Designing a minibinder against a Pseudoalteromonas YaeQ family protein

The target is a YaeQ family protein from Pseudoalteromonas, or possibly one domain of it.

Target sequence: MADKSRLFKAHIDVSDIDHHRYEHKDFTLALLPNEDITHFLLKLIGYSLLPLNEANIYSPKAHVFNPDVGIQSLDERFEIWLDAGFPSIKRIDKASHKAKQIIILTPTYSDWLDENKQKLRLIDNLQLISIDNCFINNIEDNIERKLDWSVILESNKISISDNHGFYEANLNTLSLA

Starting binder sequence: MELSEMSKEELIEDFKRAFESIYRFFKKRFRFVRSPEEAEEVFREFLDYFLRIFREFLEAFRQ

Predicted complex (target, then binder):
Amino acid sequence: MADKSRLFKAHIDVSDIDHHRYEHKDFTLALLPNEDITHFLLKLIGYSLLPLNEANIYSPKAHVFNPDVGIQSLDERFEIWLDAGFPSIKRIDKASHKAKQIIILTPTYSDWLDENKQKLRLIDNLQLISIDNCFINNIEDNIERKLDWSVILESNKISISDNHGFYEANLNTLSLA
Amino acid sequence: MELSEMSKEELIEDFKRAFESIYRFFKKRFRFVRSPEEAEEVFREFLDYFLRIFREFLEAFRQ
């Protein structure tokens, strides 16, 4: 018997202090049977970092080349292409030709950066942001099918309050020079 | 839209939206305060955000 997708009903309410942006969105998002819950949460965190009314969240689909989160421009290109986790260099390189800016949101404690640093340096339009695993894990421990996030973004910090707790982490922009 | 480009009615609505967003965050956060000292700290953070957005609003509204 095949596993079923888990449907989450999300309300995300963002206060971006640095950019004077106060937005909220209600939507349904599926966690696919073969999708890692950590990646799912990183997608939602990545979405919260972008203008909610311009950005779209994408689900993995065979034979379709989409970001995890993106802001589309005309002609099927992207203003912003955001991938969560540890995308392959091949994927990042291909995306770099379809978007003005590539953002990778990755957990801090991994070998992925060291293994790929030399190749990542060759990509001119890449921004790499890391976030502590403890932040992600604490949110995961309290996750429910109804997600109710209030988010404050300020000065390289993300703070989330939900119905079960308060979580806070630094957003570390990594230099590849 | 920049605040300087908004009408007075748009500025009032923008301020309400900003305040409500920040209020909802702190409403949730206060539920998990564990001590009077933490409550004071959290309340001071709320006031800092409120004063920041309020000052921005007043400067834009004056024009």

All structures and effects on binding described here are computed by structure prediction, and none is measured in a laboratory.

What happens if the binder changes K to F at position 28, R to H at position 31 and I to Y at position 53? In the first helix, K28 forms a salt bridge with target D148 and a hydrogen bond with target S150, while R31 grazes target N163. I53, in the second helix, just reaches target Y22.

Prediction: A large loss, with no reliable placement of the binder on the target. Removing the lysine's polar bonds is a plausible cause, but the three changes cannot be separated. The starting design remains the baseline.

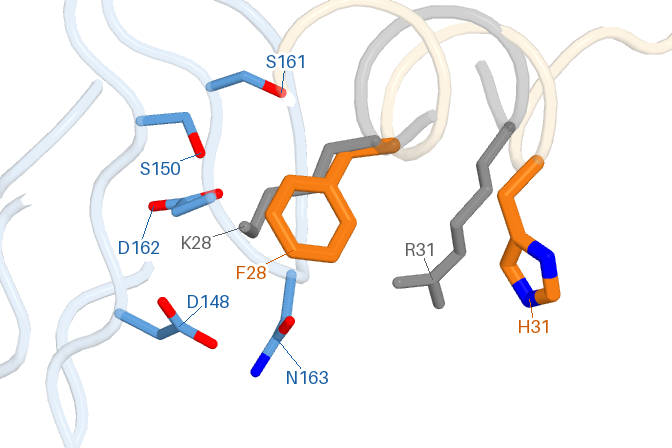
K to F at position 28 and R to H at position 31 near target D148, S150 and N163, with old side chains in gray, new ones in orange and target residues in blue. Here and below, any dashes link polar atoms that lie close in one sampled model; the discussion ignores those that don't recur across predictions.

How about F to T at position 32? This phenylalanine in the binder's first helix lies against target N163, H164 and G165, where a loop runs into a strand.

Prediction: A gain, and T32 enters the baseline. The threonine keeps only the contact with target G165. A small polar side chain may suit this largely polar turn better than a bulky ring, even though it touches less of it.

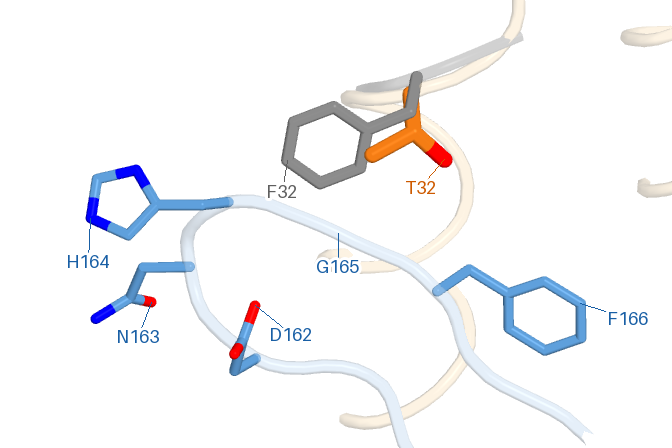
F to T at position 32, beside the target stretch from D162 to F166.

What does R to Y at position 31 do? In the new baseline, the binder's R31 makes a hydrogen bond to target N163.

Prediction: This candidate brings a loss and is set aside. The tyrosine finds no lasting contact. Nearby, binder K28 gives up its hydrogen bond to target S150 and forms one with target N163, so the ring may be unsettling its neighbours.

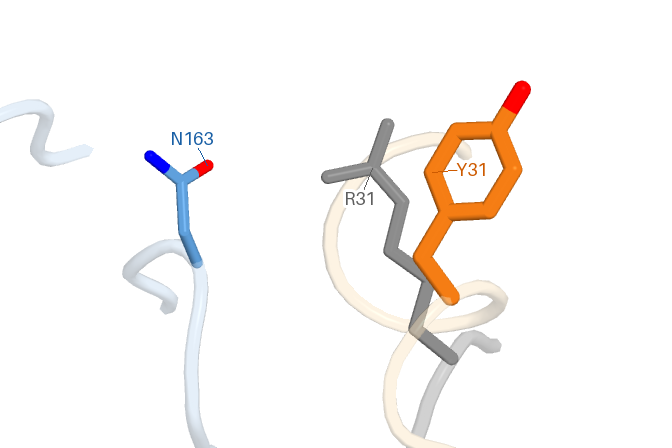
R to Y at position 31, with target N163.

And R to K at position 31? This puts a shorter, still positive side chain in place of the binder arginine that bonds to target N163.

Prediction: Essentially no change, so the baseline keeps R31. The lysine only brushes target N163. That hydrogen bond therefore looks dispensable, and the tyrosine's loss more likely reflects its stiff ring or its lack of charge.

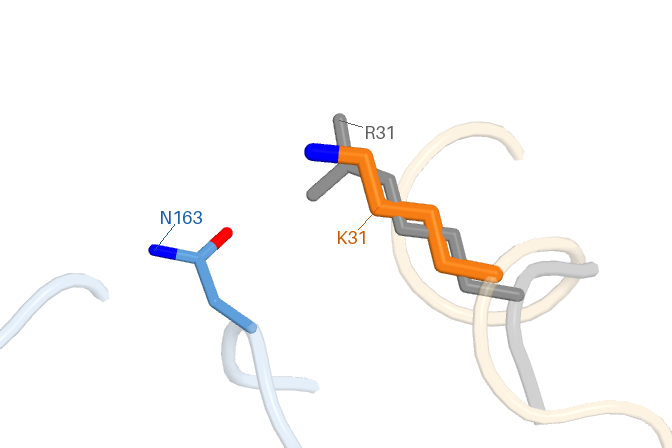
R to K at position 31, with target N163.

What if the binder takes S to R at position 21, Y to W at position 49 and R to N at position 52? S21, in the first helix, hydrogen-bonds to target D13 and S15. In the second helix, Y49 rests on target I17 and I152 and hydrogen-bonds to target E154, which also forms a salt bridge with binder R52.

Prediction: The loss is large, no dependable complex emerges, and the baseline stands. The arginine may crowd the serine's space, and both partners of target E154 are replaced at once, but no single change can be blamed.

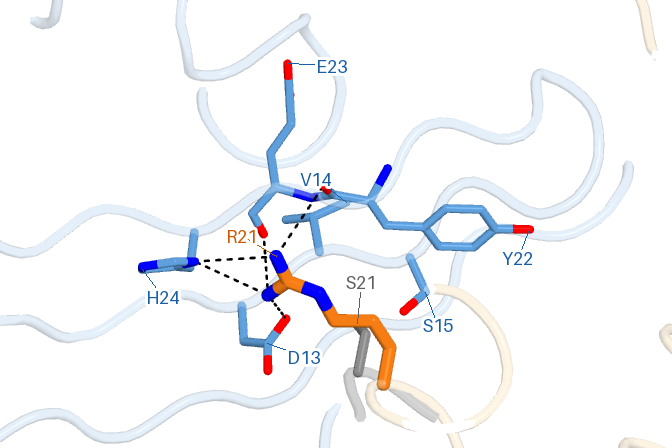
S to R at position 21, among target D13, V14, S15, Y22 and E23.

How does S to N at position 21 fare? Besides bonding to target D13 and S15, the binder's serine sits against target Y22.

Prediction: It yields a gain, and N21 joins the baseline. The asparagine lies against target D13 and hydrogen-bonds to the backbone of target V14 and E23. An amide can both donate and accept hydrogen bonds, which probably lets it bridge these two strands. Binder R24 also picks up a salt bridge with target D148, and the backbone of binder F25 bonds to target S161.

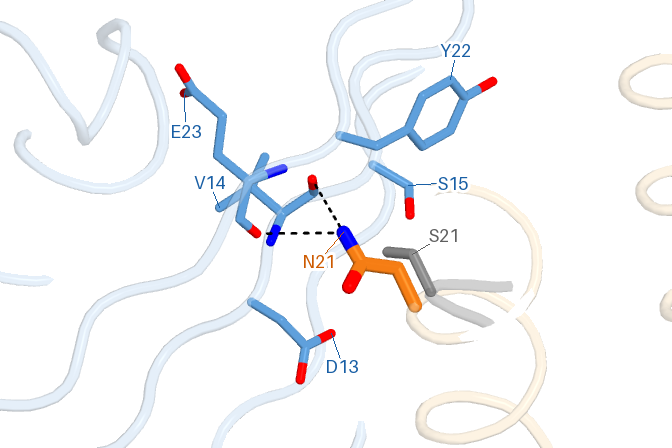
S to N at position 21, with target D13, V14, S15, Y22 and E23.

What comes of R to V at position 17, I to F at position 22 and F to S at position 25, all in the binder's first helix? R17 skims target Y22, and I22 touches target I152. F25 spreads across the target strands at S150 to I152 and S159 to S161, and reaches target F166.

Prediction: A loss, and none of the three is kept. Binder V17 meets target Y22 and E23, and binder F22 reaches target S15, I17, Y22 and I152, but S25 hardly touches the surface the old ring covered. The new contacts may fail to repay that lost burial, though the change at position 25 is not isolated.

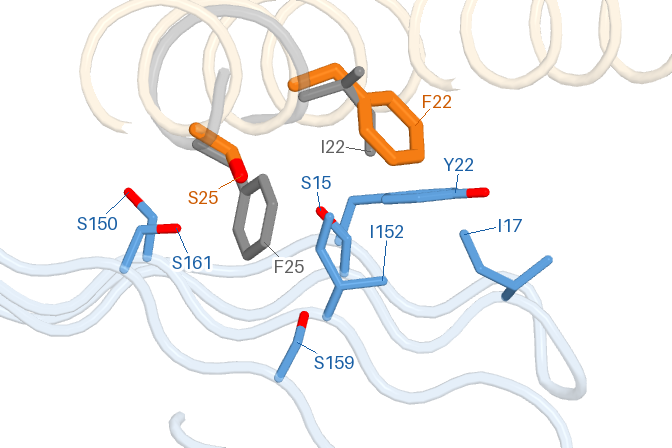
F to S at position 25 and I to F at position 22, with target I17, Y22, S150, I152 and S161.

What about R to F at position 29? This arginine in the binder's first helix leans on the ring of target F166.

Prediction: The result is a large loss, so R29 stays. The phenylalanine still touches target F166. Elsewhere, binder R17 gains a hydrogen bond to the backbone of target Y22, while the bonds from binder F25 to target S161 and from binder Y49 to target E154 disappear. The local contact does not explain the drop.

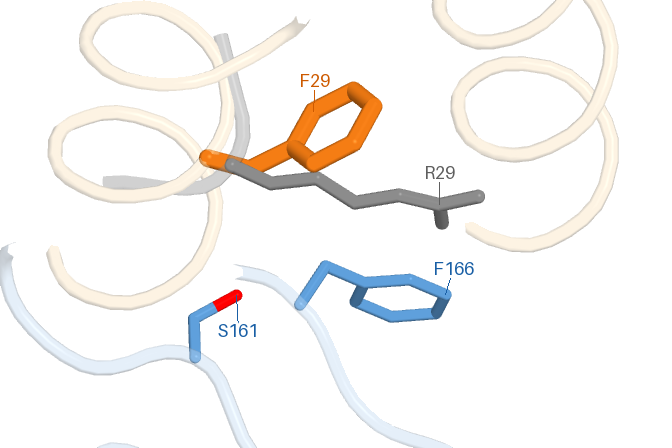
R to F at position 29, beside target S161 and F166.

Does F to H at position 57 matter? The phenylalanine sits in the binder's second helix and has no persistent contact with the target.

Prediction: No appreciable change, and the baseline is retained. The histidine makes no steady contact either, which is probably why a more polar ring is tolerated.

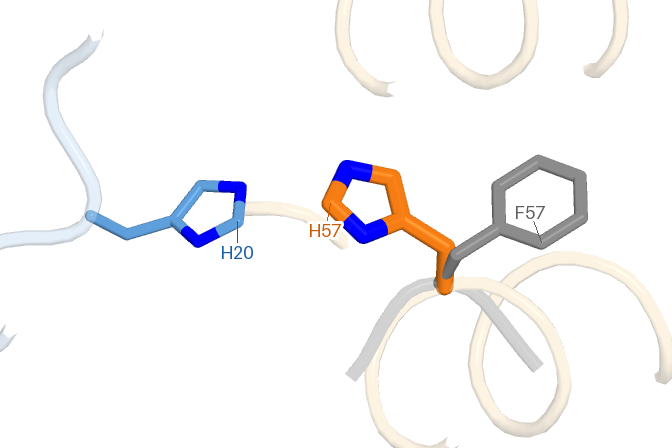
F to H at position 57, with target H20.

What follows from N to E at position 21, R to Q at position 24 and R to E at position 29? Binder N21 bonds to the backbone of target V14 and E23. Binder R24 hydrogen-bonds to target H11 and forms salt bridges with target D13 and D148, and binder R29 touches target F166.

Prediction: A large loss, with the binder's position left uncertain, so the baseline holds. Every change makes the helix more negative as it faces an acidic surface, and glutamate lacks asparagine's hydrogen bond donor. Either could contribute, and the individual effects are unknown.

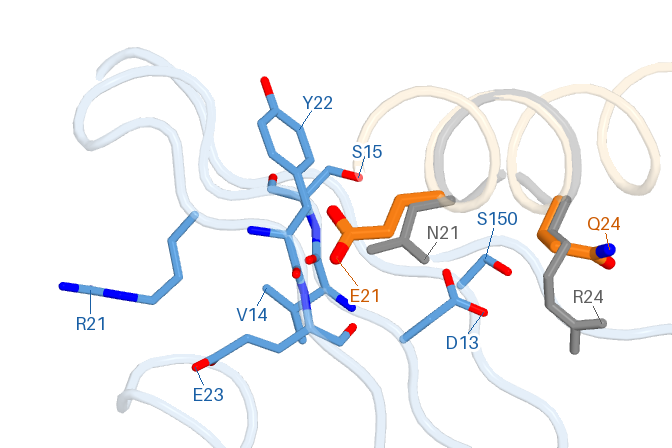
N to E at position 21 and R to Q at position 24, laid onto the baseline's pose near target D13, V14, Y22 and E23.

How much does R to N at position 24 do on its own? The binder's arginine engages target H11, D13 and D148.

Prediction: The outcome is about level, and R24 is kept. The asparagine only grazes target D13 and S150, so the salt bridges vanish at no evident cost. Perhaps they are exposed enough that water serves those acidic groups nearly as well.

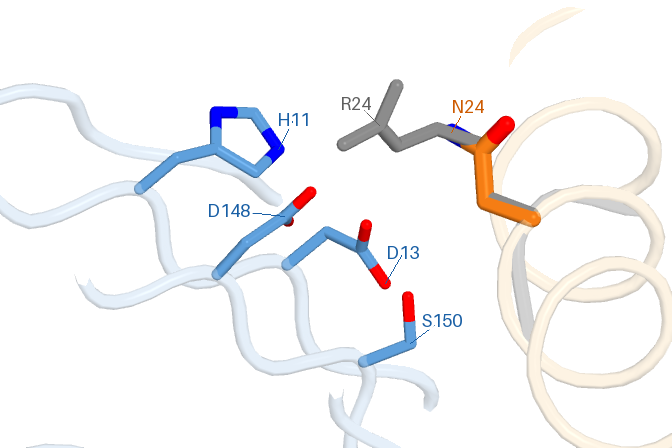
R to N at position 24, with target H11, D13, D148 and S150.

What is the effect of K to R at position 28? The binder's lysine lies along target S161 and D162, with a salt bridge to target D148 and a hydrogen bond to target S150.

Prediction: A large loss follows, and K28 remains. The arginine keeps the salt bridge and bonds to target N163 and the backbone of target S161 and D162, but the bond to target S150 is gone. Binder F25 also loses touch with target V151, and binder R31 loses its bond to target N163. The site seems to need lysine's compact tip as well as its charge.

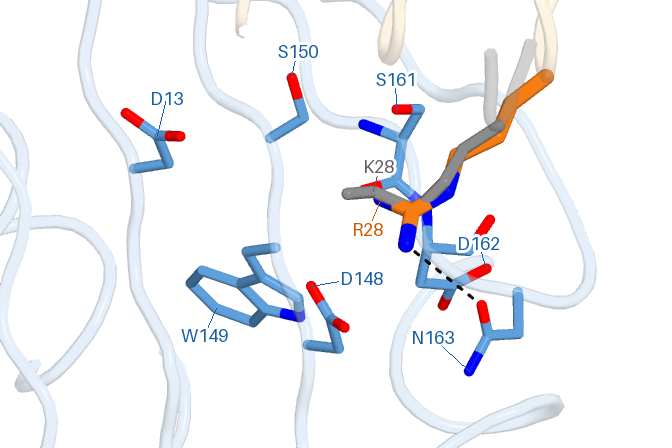
K to R at position 28, among target D148, S150, S161, D162 and N163.

How does the binder respond to D to N at position 14, R to F at position 29 and F to H at position 57 together? D14, in the first helix, hydrogen-bonds to target H20. R29 rests on target F166, and F57 has no regular partner on the target.

Prediction: A gain, and all three changes enter the baseline. Binder N14 bonds to the backbone of target H20, F29 lies against target F166, and H57 lightly touches target Y22. Binder R17 adds a bond to the backbone of target Y22. Alone, F29 gives a large predicted loss and H57 no change, so it is tempting to credit the neutral amide at position 14. That change is not tested separately, however, and the gain belongs to the combination.

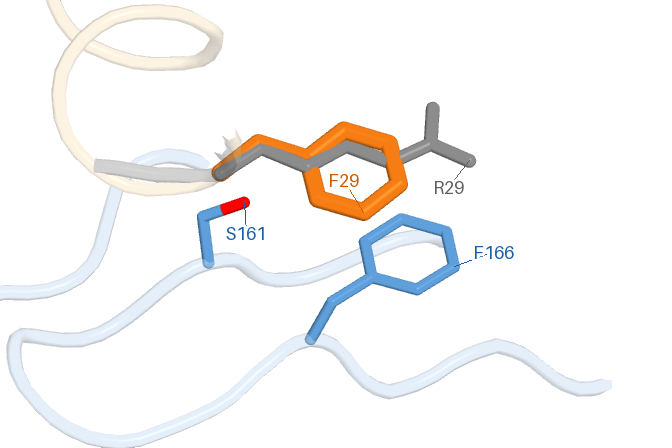
R to F at position 29, shown with target S161 and F166.

What happens with A to V at position 18, K to F at position 28 and E to K at position 56? In the binder's first helix, A18 sits against target Y22, and K28 bonds to target D148 and S150. E56, in the second helix, just reaches target H20.

Prediction: This is a large loss, without a trustworthy bound structure, and the baseline is unchanged. A phenyl ring cannot make the lysine's polar bonds, which fits the other losses involving position 28. The bulkier valine or the charge reversal may also contribute.

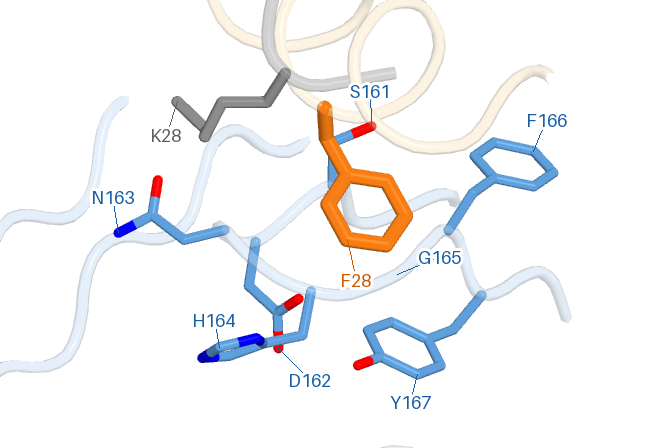
K to F at position 28, laid onto the baseline's pose beside target S161 to Y167.

What about E to Q at position 56? The binder's glutamate has only a glancing contact with target H20.

Prediction: Little or no change, so E56 stays. The glutamine touches target H20 just as lightly, suggesting that negative charge matters little at this edge.

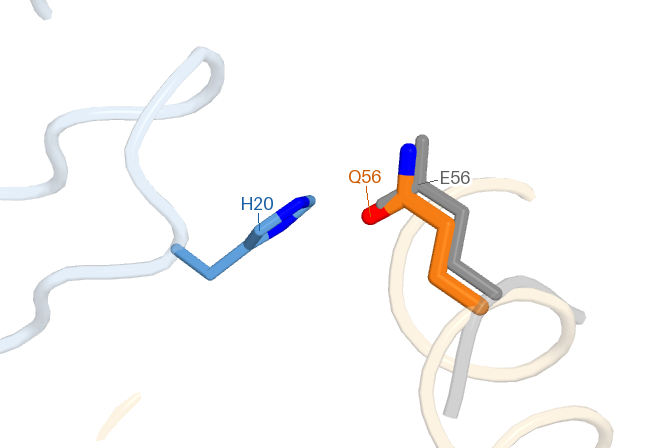
E to Q at position 56, with target H20.

Does F to Y at position 29 make a difference? The binder's phenylalanine meets target F166, ring against ring.

Prediction: The candidate comes out about even, and F29 is retained. The tyrosine keeps the same contact, and its hydroxyl finds no target partner, so it apparently adds little.

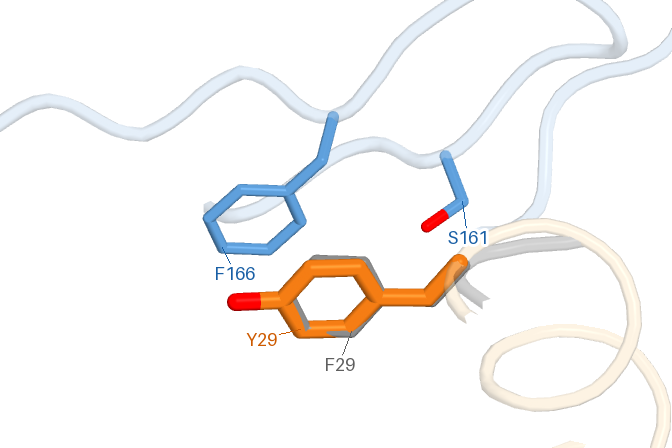
F to Y at position 29, beside target S161 and F166.

And what of Y to F at position 49? The binder's tyrosine lies on target I17 and I152 and hydrogen-bonds to target E154.

Prediction: A loss, so Y49 stays. The phenylalanine still touches both isoleucines but no longer engages target E154. Since only the hydroxyl is removed, its bond to that glutamate probably helps anchor the second helix.

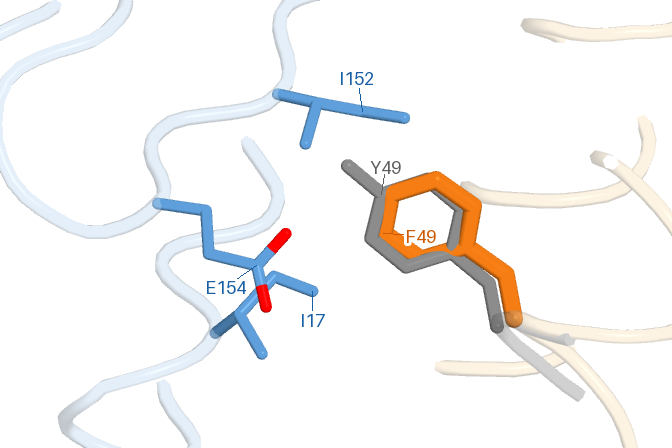
Y to F at position 49, with target I17, I152 and E154.

The best design overall carries D to N at position 14, S to N at position 21, R to F at position 29, F to T at position 32 and F to H at position 57. It shows a large predicted gain over the start, and its interface is modelled with confidence.

Final binder sequence: MELSEMSKEELIENFKRAFENIYRFFKKFFRTVRSPEEAEEVFREFLDYFLRIFREHLEAFRQ

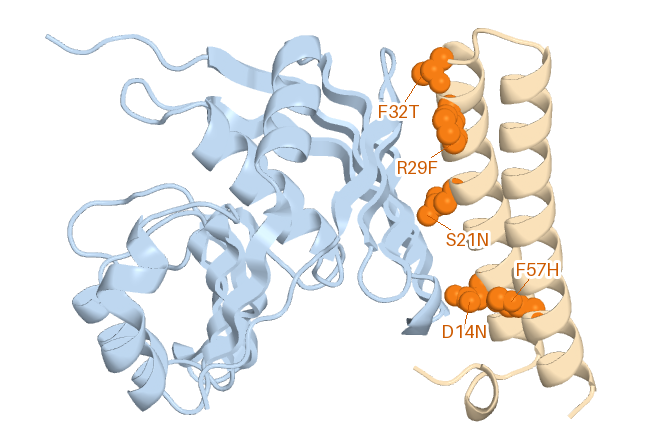
The whole final complex, with the target in pale blue, the binder in pale orange and the side chains that differ from the start as orange spheres.

Against this target, the predictions favor a first helix with asparagine at position 21 to bond to the backbone of target V14 and E23, lysine at 28 to meet target D148 and S150, and threonine over phenylalanine at 32 beside the target loop. They also point to a large hydrophobic ring at binder position 25, covering the strands around target I152, although that evidence comes from a combined change. On the second helix they favor tyrosine at 49, with its ring on target I17 and I152 and its hydroxyl on target E154.

Binder N14 and F29 are favored only together with H57, and once that set is in place, tyrosine serves about as well at 29. Binder positions 24, 56 and 57 tolerate the polar replacements tried singly, and 31 accepts lysine. The predictions argue against replacing binder K28, even with arginine, and against tyrosine at 31, phenylalanine at 49 and introducing F29 alone. More tentatively, they discourage long charged side chains at 21 and a more negative first helix facing the target's acidic residues.